# Fitting a minibinder to a hemerythrin domain

The target surface combines small and hydrophobic helical side chains, an acidic stretch near the C-terminus and adjoining loops. It belongs to a hemerythrin domain-containing protein from a Planctomycetota bacterium, and a 64-residue minibinder covers it with two helices.

Target sequence: MDAIQLLKRDHDQFRALLEKLEETSDRAIKARSALFHSLKAELVAHETIEEEILYPTMAEHRSAEDIVAHSYEEHHVIDVLLDELETLSFEDEAWSAKAHVLKENLEHHLEDEEEDLFPKALRLLSAEERADLGDEMEERQDEVLEAAVAHPHARVDKPR

Starting binder: VESAATKEKKRKKKRVRLRIQLLLIYAKEAAEDDGGDGDDEEDTEELLVIILEMIIEFLKKLLQ

Folding the sequences together gives this model.
């Protein structure tokens, strides 16, 4: 699969998950917990394949260094928000407000990639390079998800 | 001889399966939270509805 198509499909899935999380009643604590942990596992797997495979490849091109650096920092902001949401009690009054901030920051990040990073990748990388990267990224993503299935309560950090 | 289209479909099935497995694991852990005592029927019902909706969405991705 083309690497950029893979990432765009993940972005659509995150938008759907964020919508469901926002639609979840504040009283539905079990649903909130299940949705949040599922979203987090998916985001960690997505960030991992970008940070290990796509971003380093793009950063070999001088014209992409600033966009890649910006993308890493946006991942850091999202990681902080995910950690804070996991640390708060799901019953906390601040949980909904912080989840909305996560949604705003994640949607902004997805738009930045779709409007700036991905078009740059299409110009800098051949279709064959993107297909090869896509295969590597899919395999790595499956490994991360398999590890999460095996150790669902493991650390919130990216897998080893 | 496996085609590229067949290989991609096989990977898609694997990802859908893994995502459903994760959802069910987290749903089970949420349902087992002692803070709920298992007595809040509305919370449990909303959890089940959301689980079903998510599984349907993952399966729709498989059929596309």

All structures, and all verdicts on whether binding rises, falls or holds, are computed rather than measured. Each trial edits the parent sequence, meaning the best binder so far, and only improvements carry forward.

## 1. E8L+K12E+F58I

Where does E8L+K12E+F58I stand relative to the parent sequence?

Prediction: Level with it. Binder position 12 turns a likely repulsion from target Arg9 into a salt bridge, and position 8 still rests on target Met1. Position 58 loses target Gln13, which may offset any gain.

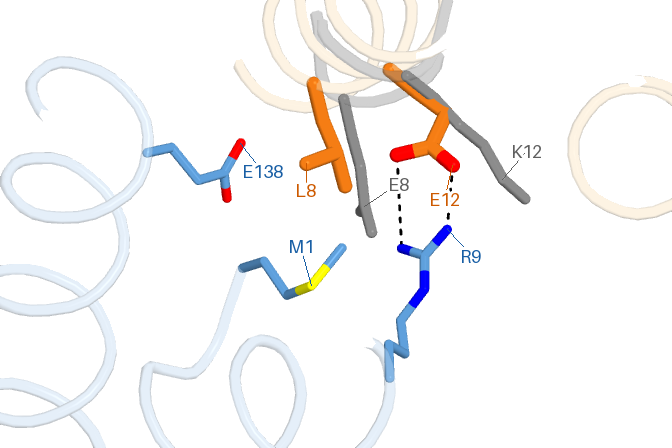
E8L and K12E near target Met1, Arg9 and Glu138, with old side chains gray, new ones orange and target residues blue. Only one of the repeated predictions is pictured each time, with dashes for its possible hydrogen bonds; some don't hold up in repeat predictions, and the text doesn't count them.

## 2. R11E+E29S

What does R11E+E29S do to affinity?

Prediction: Nothing meaningful. Reversing the charge at binder position 11 removes salt bridges to target Asp135 and Glu138, suggesting they are dispensable. Position 29 only grazes the target either way.

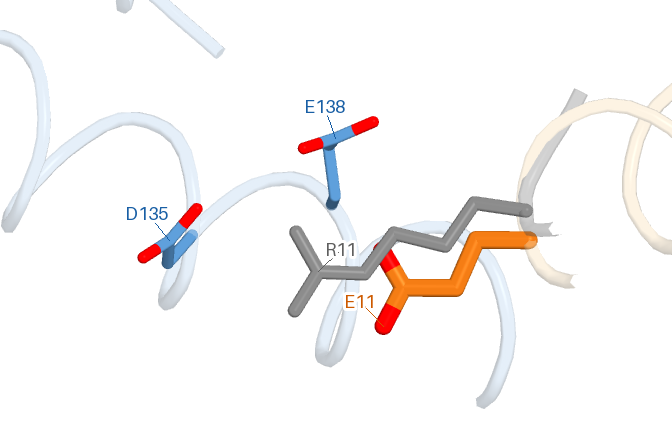
R11E beside target Asp135 and Glu138.

## 3. D34A+K61T

Does D34A+K61T make a better binder than the parent sequence?

Prediction: Yes, and both edits carry forward. In the binder's loop, Ala34 settles against target Lys30, where aspartate had no lasting contact. Position 61 gives up only a glancing touch on target Gln13. The new packing may help, but neither edit is tested alone.

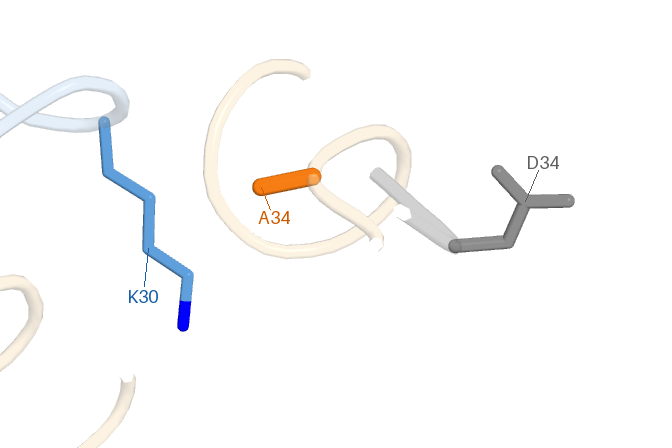
D34A beside target Lys30, with the old binder overlaid on the new pose.

## 4. A27I+A34N+E57Y

Which tag fits A27I+A34N+E57Y: better, worse or tie?

Prediction: Far worse. Binder position 34 leaves target Lys30 for Ile29 and Ser33, while position 57 leaves target Lys20 for Gln13. Position 27 stays marginal. Either lost lysine contact, or the added bulk, could be responsible.

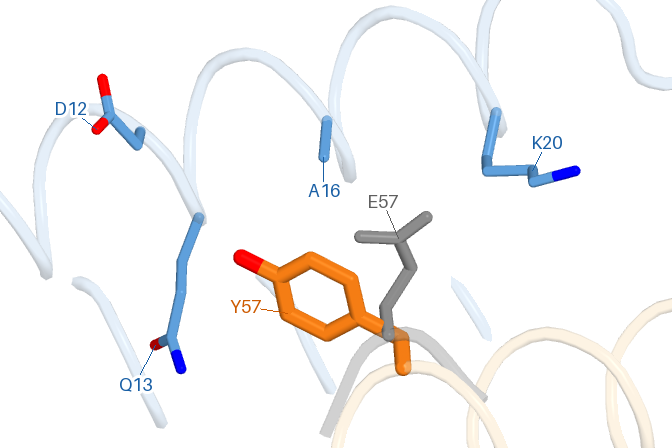
E57Y among target Asp12, Gln13, Ala16 and Lys20.

## 5. R15K+L47I+E57I

Does R15K+L47I+E57I improve binding over the parent sequence?

Prediction: No, binding is on a par. Binder Lys15 retains target Gln141 and Asp142, and binder Ile47 retains target Lys30 and Ala31, as befits conservative edits. Position 57 trades target Lys20 for Gln13 and Ala16, so that lysine contact appears replaceable.

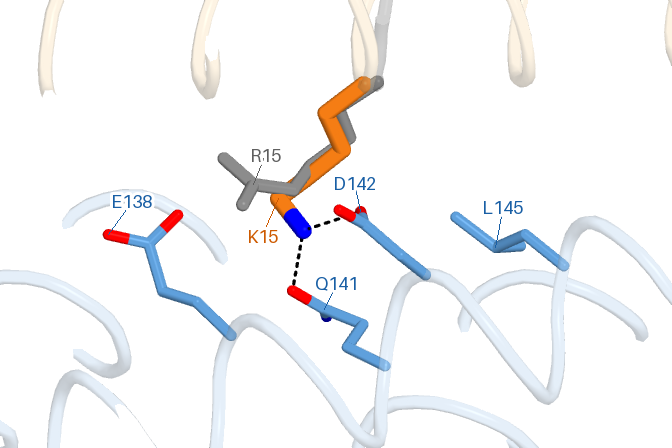
R15K near target Glu138, Gln141 and Asp142.

## 6. L23Q+A34T+E53D

Is the effect of L23Q+A34T+E53D on affinity positive, negative or null?

Prediction: Negative. Binder Gln23 gains a hydrogen bond to target Ser38, and position 34 still meets target Lys30. The shorter binder Asp53 loses the salt bridge to target Lys20. That loss, or the cost of burying a polar glutamine, may contribute.

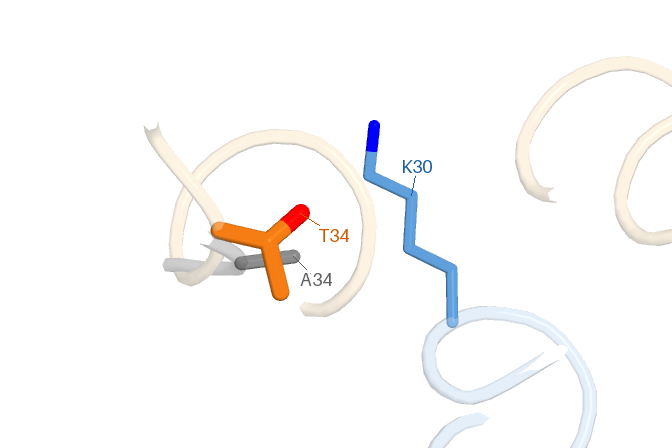
A34T beside target Lys30.

## 7. Y26D+F58Y

Where does Y26D+F58Y place against the parent sequence?

Prediction: Behind it. Binder Tyr26 lies against target His37 and Ser38; aspartate loses the serine but pairs with target Arg155. Position 58 slips off target Gln13. A new salt bridge apparently cannot make up for the lost aromatic packing.

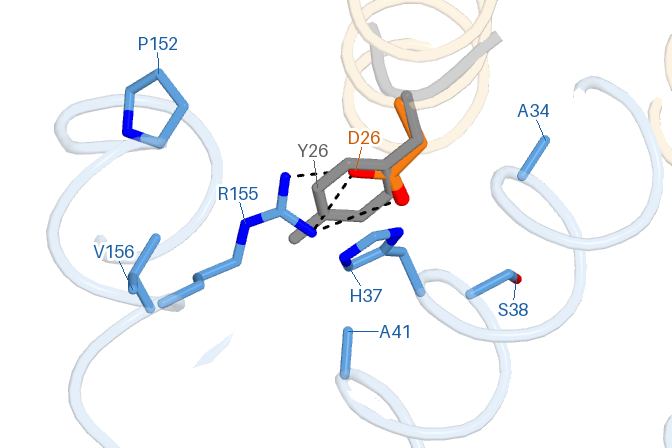
Y26D near target His37, Ser38 and Arg155.

## 8. Q21S+E53S

How does Q21S+E53S affect affinity?

Prediction: Affinity holds steady. Binder Ser21 largely withdraws from target Val149, while binder Ser53 replaces the salt bridge to target Lys20 with a hydrogen bond. A neutral polar partner may be enough for this lysine.

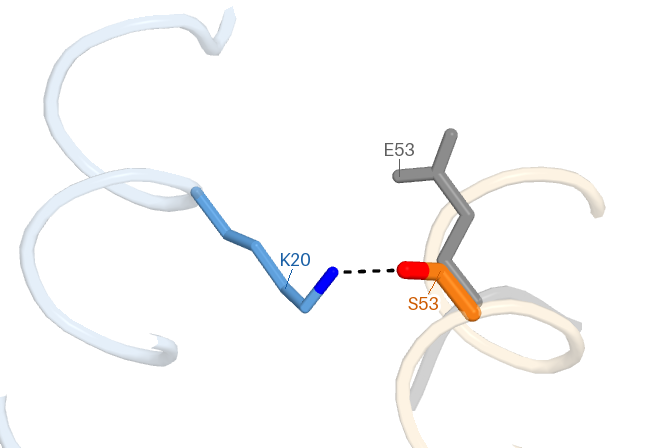
E53S beside target Lys20.

## 9. L22R+F58V

Is the L22R+F58V version a better binder than the parent sequence?

Prediction: No, a much poorer one. Binder Leu22 nestles against target Ala148 and Val149; arginine instead meets target Ala41 and the Ala148 backbone. Position 58 loses target Gln13, but trial 1 tolerates that, so charge in a hydrophobic patch is the likelier cause.

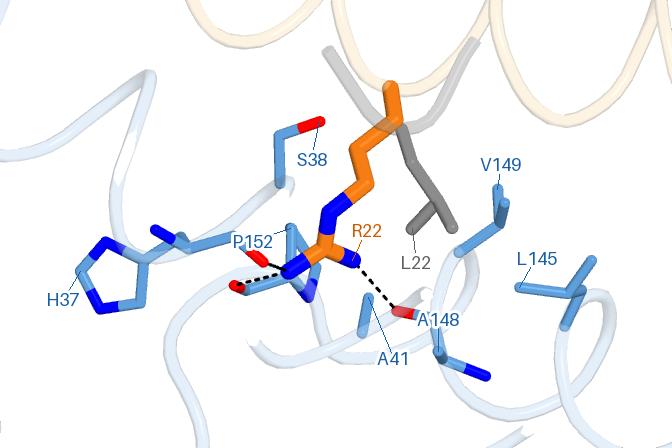
L22R among target Ala41, Ala148 and Val149.

## 10. D43L+E46R+E57W

Is D43L+E46R+E57W better, worse or a tie?

Prediction: Much worse. Binder Leu43 cannot reproduce aspartate's hydrogen bonds to the backbone of target Ile29 and Lys30. Position 46 abandons target Ser25, Ala28 and Ala31 for the Glu23 backbone, and position 57 moves from target Lys20 to Asp12, Gln13 and Ala16. Together, these may spoil the second helix's fit.

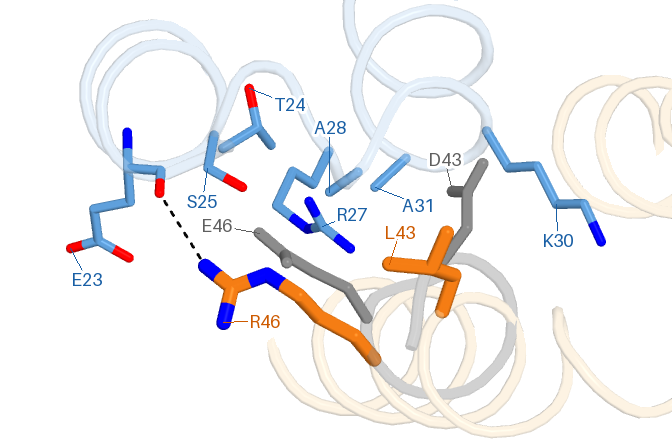
E46R and D43L near target Glu23, Ser25, Ala28 and Lys30.

## 11. E8M+R19N+L47K

Compared with the parent sequence, is binding improved by E8M+R19N+L47K?

Prediction: No, it declines sharply. Binder Asn19 hydrogen-bonds to target Ser38 and Glu42 but forfeits salt bridges to target Asp10 and Glu42. Position 47 loses target Lys30 and Ala31, and position 8 loosens from target Met1. Lost hydrophobic packing may matter, though the whole binder shifts, obscuring the cause.

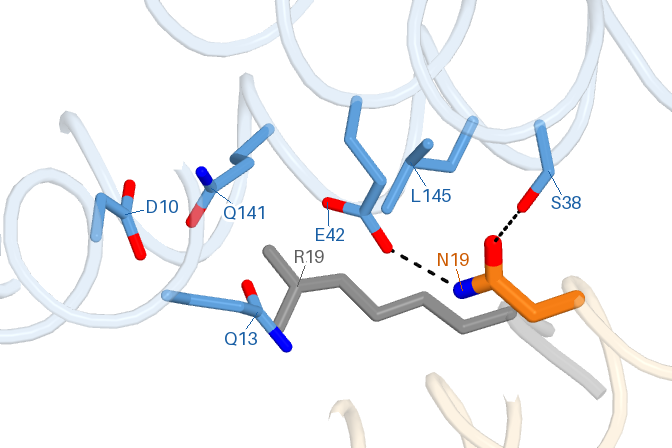
R19N near target Asp10, Gln13, Ser38 and Glu42.

## 12. K14N+L18Y+E42Q

Does K14N+L18Y+E42Q have a positive, negative or null effect on affinity?

Prediction: Strongly negative. Binder positions 14 and 42 lose salt bridges to target Glu146 and Arg27, respectively. Binder Tyr18 keeps leucine's partners and reaches target Val149, which binder Ile25 releases. The larger ring may crowd this patch.

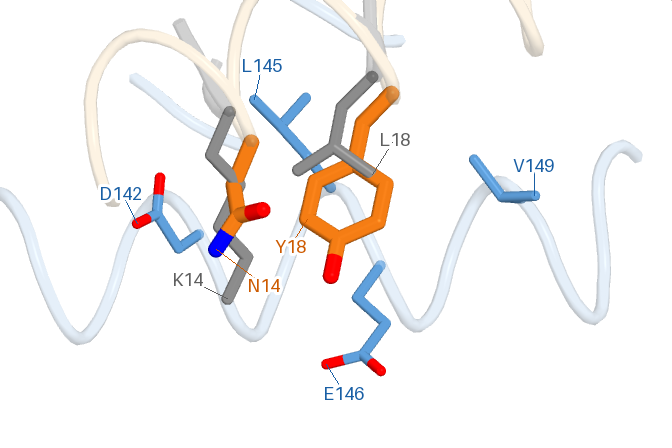
L18Y and K14N near target Asp142, Leu145, Glu146 and Val149.

## 13. R19Q+Y26F+D40H

How does R19Q+Y26F+D40H compare with the parent sequence?

Prediction: It comes out ahead, and all three edits carry forward. Binder Gln19 gives up arginine's salt bridges but hydrogen-bonds to target Gln13 and Glu42, so charge seems unnecessary there. Binder Phe26 keeps target His37 and Ser38 and adds Pro152, a suitable partner for a nonpolar ring. Position 40 makes no stable contact.

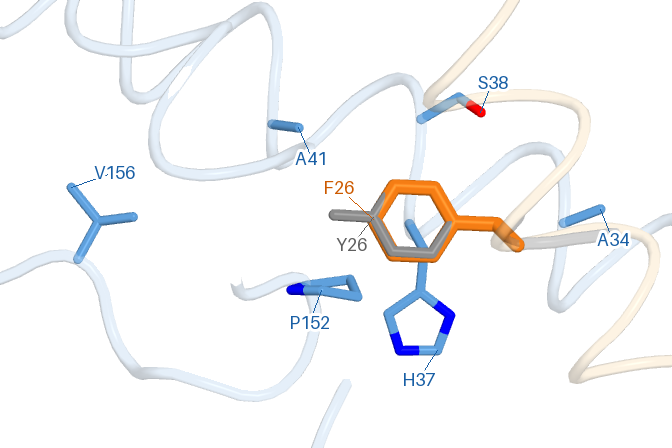
Y26F among target His37, Ser38 and Pro152.

## 14. K7R+E29Q+D43Q

What happens to affinity with K7R+E29Q+D43Q?

Prediction: It rises, and these edits join the parent sequence. Binder position 29 moves its hydrogen bond from target His153 to the Pro152 backbone, while position 7 stays unengaged. Binder Gln43 keeps only packing against target Lys30, so aspartate's backbone bonds appear dispensable. New contacts from binder Leu22 and Phe26 to target Leu145 and Ala41, respectively, may explain the gain.

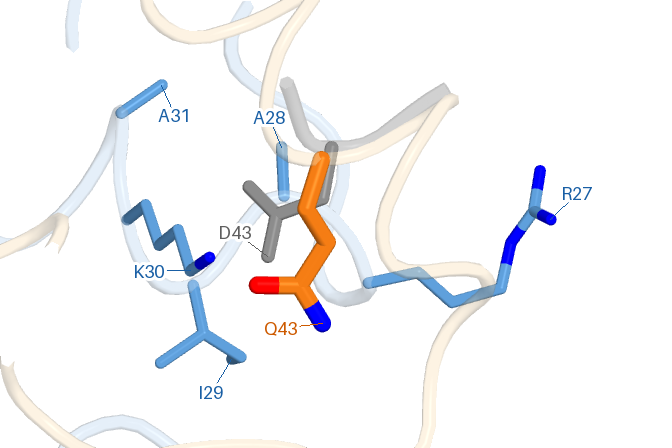
D43Q near target Ala28, Ile29 and Lys30.

## 15. L22M+I25F+E53P

Does L22M+I25F+E53P bind better than the parent sequence?

Prediction: No, far more poorly. Binder positions 22 and 25 both lose target Val149, with methionine reaching toward target Ser38, Ala41 and Glu42. Binder Pro53 drops the salt bridge to target Lys20 and, lacking a backbone amide hydrogen, may also distort its helix.

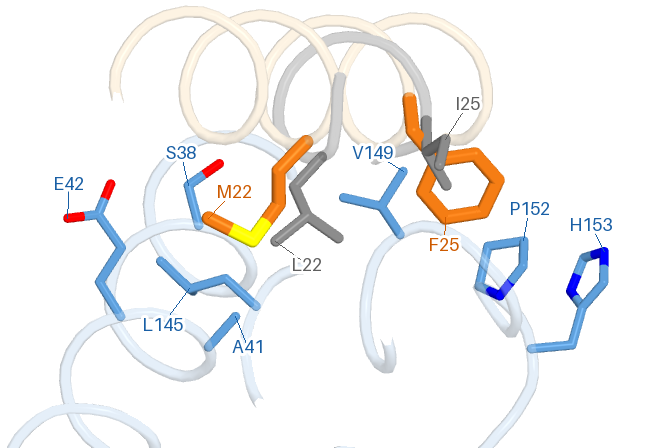
L22M and I25F near target Ala41, Leu145, Val149 and Pro152.

## 16. R11E+K14A+I50L

Should R11E+K14A+I50L be tagged better, worse or tie?

Prediction: Tie. Binder positions 11 and 14 shed salt bridges to target Asp135, Glu138 and Glu146, while binder Leu50 retains target Ala31 and Leu35. This makes losing binder Lys14 a less likely explanation for trial 12.

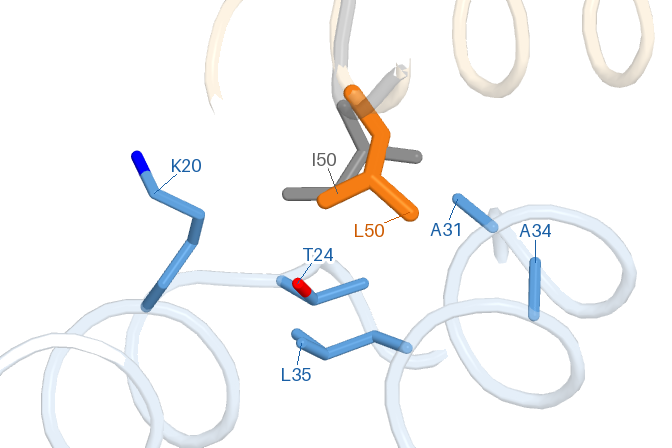
I50L near target Lys20, Ala31 and Leu35.

## 17. L18R+Q43Y+M54L

Does binding improve when the parent sequence takes L18R+Q43Y+M54L?

Prediction: No, it falls steeply. Binder Arg18 forms salt bridges with target Asp142 and Glu146, where leucine simply packs. Position 43 moves from target Lys30 to Ser25, Arg27 and Ala28, position 54 loses target Leu17 and Leu35, and the binder repositions. The new charge pairs seem a poor exchange for close packing.

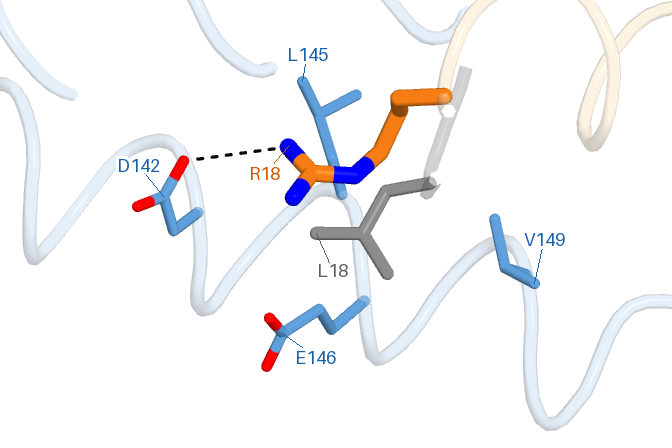
L18R among target Asp142, Leu145 and Glu146.

## 18. L18D+Q43V

Is the affinity change from L18D+Q43V positive, negative or null?

Prediction: Negative, by a wide margin. Binder Asp18 leaves target Asp142, Leu145 and Glu146 for Val149, plausibly repelled by the two acids. Binder Val43 also loses target Lys30, so the cost may be shared.

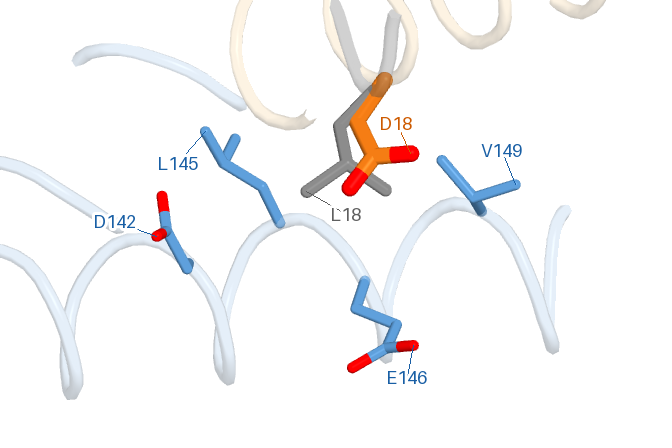
L18D near target Asp142, Leu145, Glu146 and Val149.

## What this target wants

The best design comes from trial 14 and is predicted to bind far better than the start. It carries K7R+R19Q+Y26F+E29Q+D34A+D40H+D43Q+K61T.

Final binder: VESAATREKKRKKKRVRLQIQLLLIFAKQAAEDAGGDGDHEEQTEELLVIILEMIIEFLKTLLQ

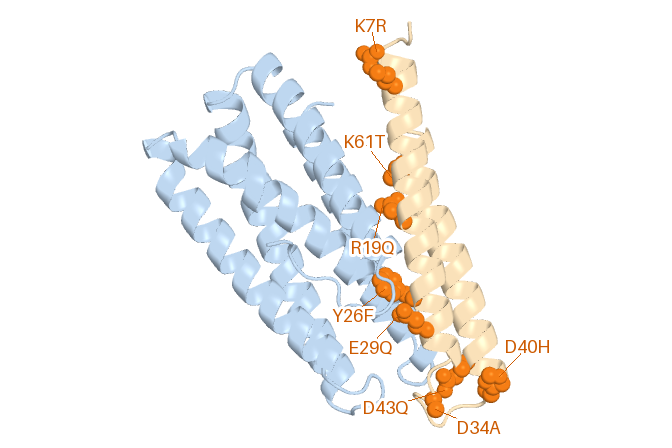
The final complex, with the target pale blue, the binder pale orange and side chains that differ from the start as orange spheres.

Because edits come in groups, individual preferences are inferences. On the binder's first helix, the predictions favor aliphatic Leu18, Leu22 and Ile25 over the patch around target Leu145 and Val149. They also favor an aromatic ring at position 26 against target His37, Ser38 and Ala41, and neutral hydrogen bonding from binder Gln19 and Gln29.

On the second helix, they favor hydrophobic residues at positions 47, 50 and 54, covering target Lys30, Ala31, Leu35 and Leu17. Position 43 is best kept against target Lys30, and position 53 suits a polar side chain that bonds to target Lys20. Salt bridges from binder positions 11 and 14 appear optional.

The predictions disfavor variants with charge at binder positions 18, 22, 26 or 47, bulky rings at 18 or 25, or proline at 53. On this surface, preserving hydrophobic fit looks more valuable than adding salt bridges.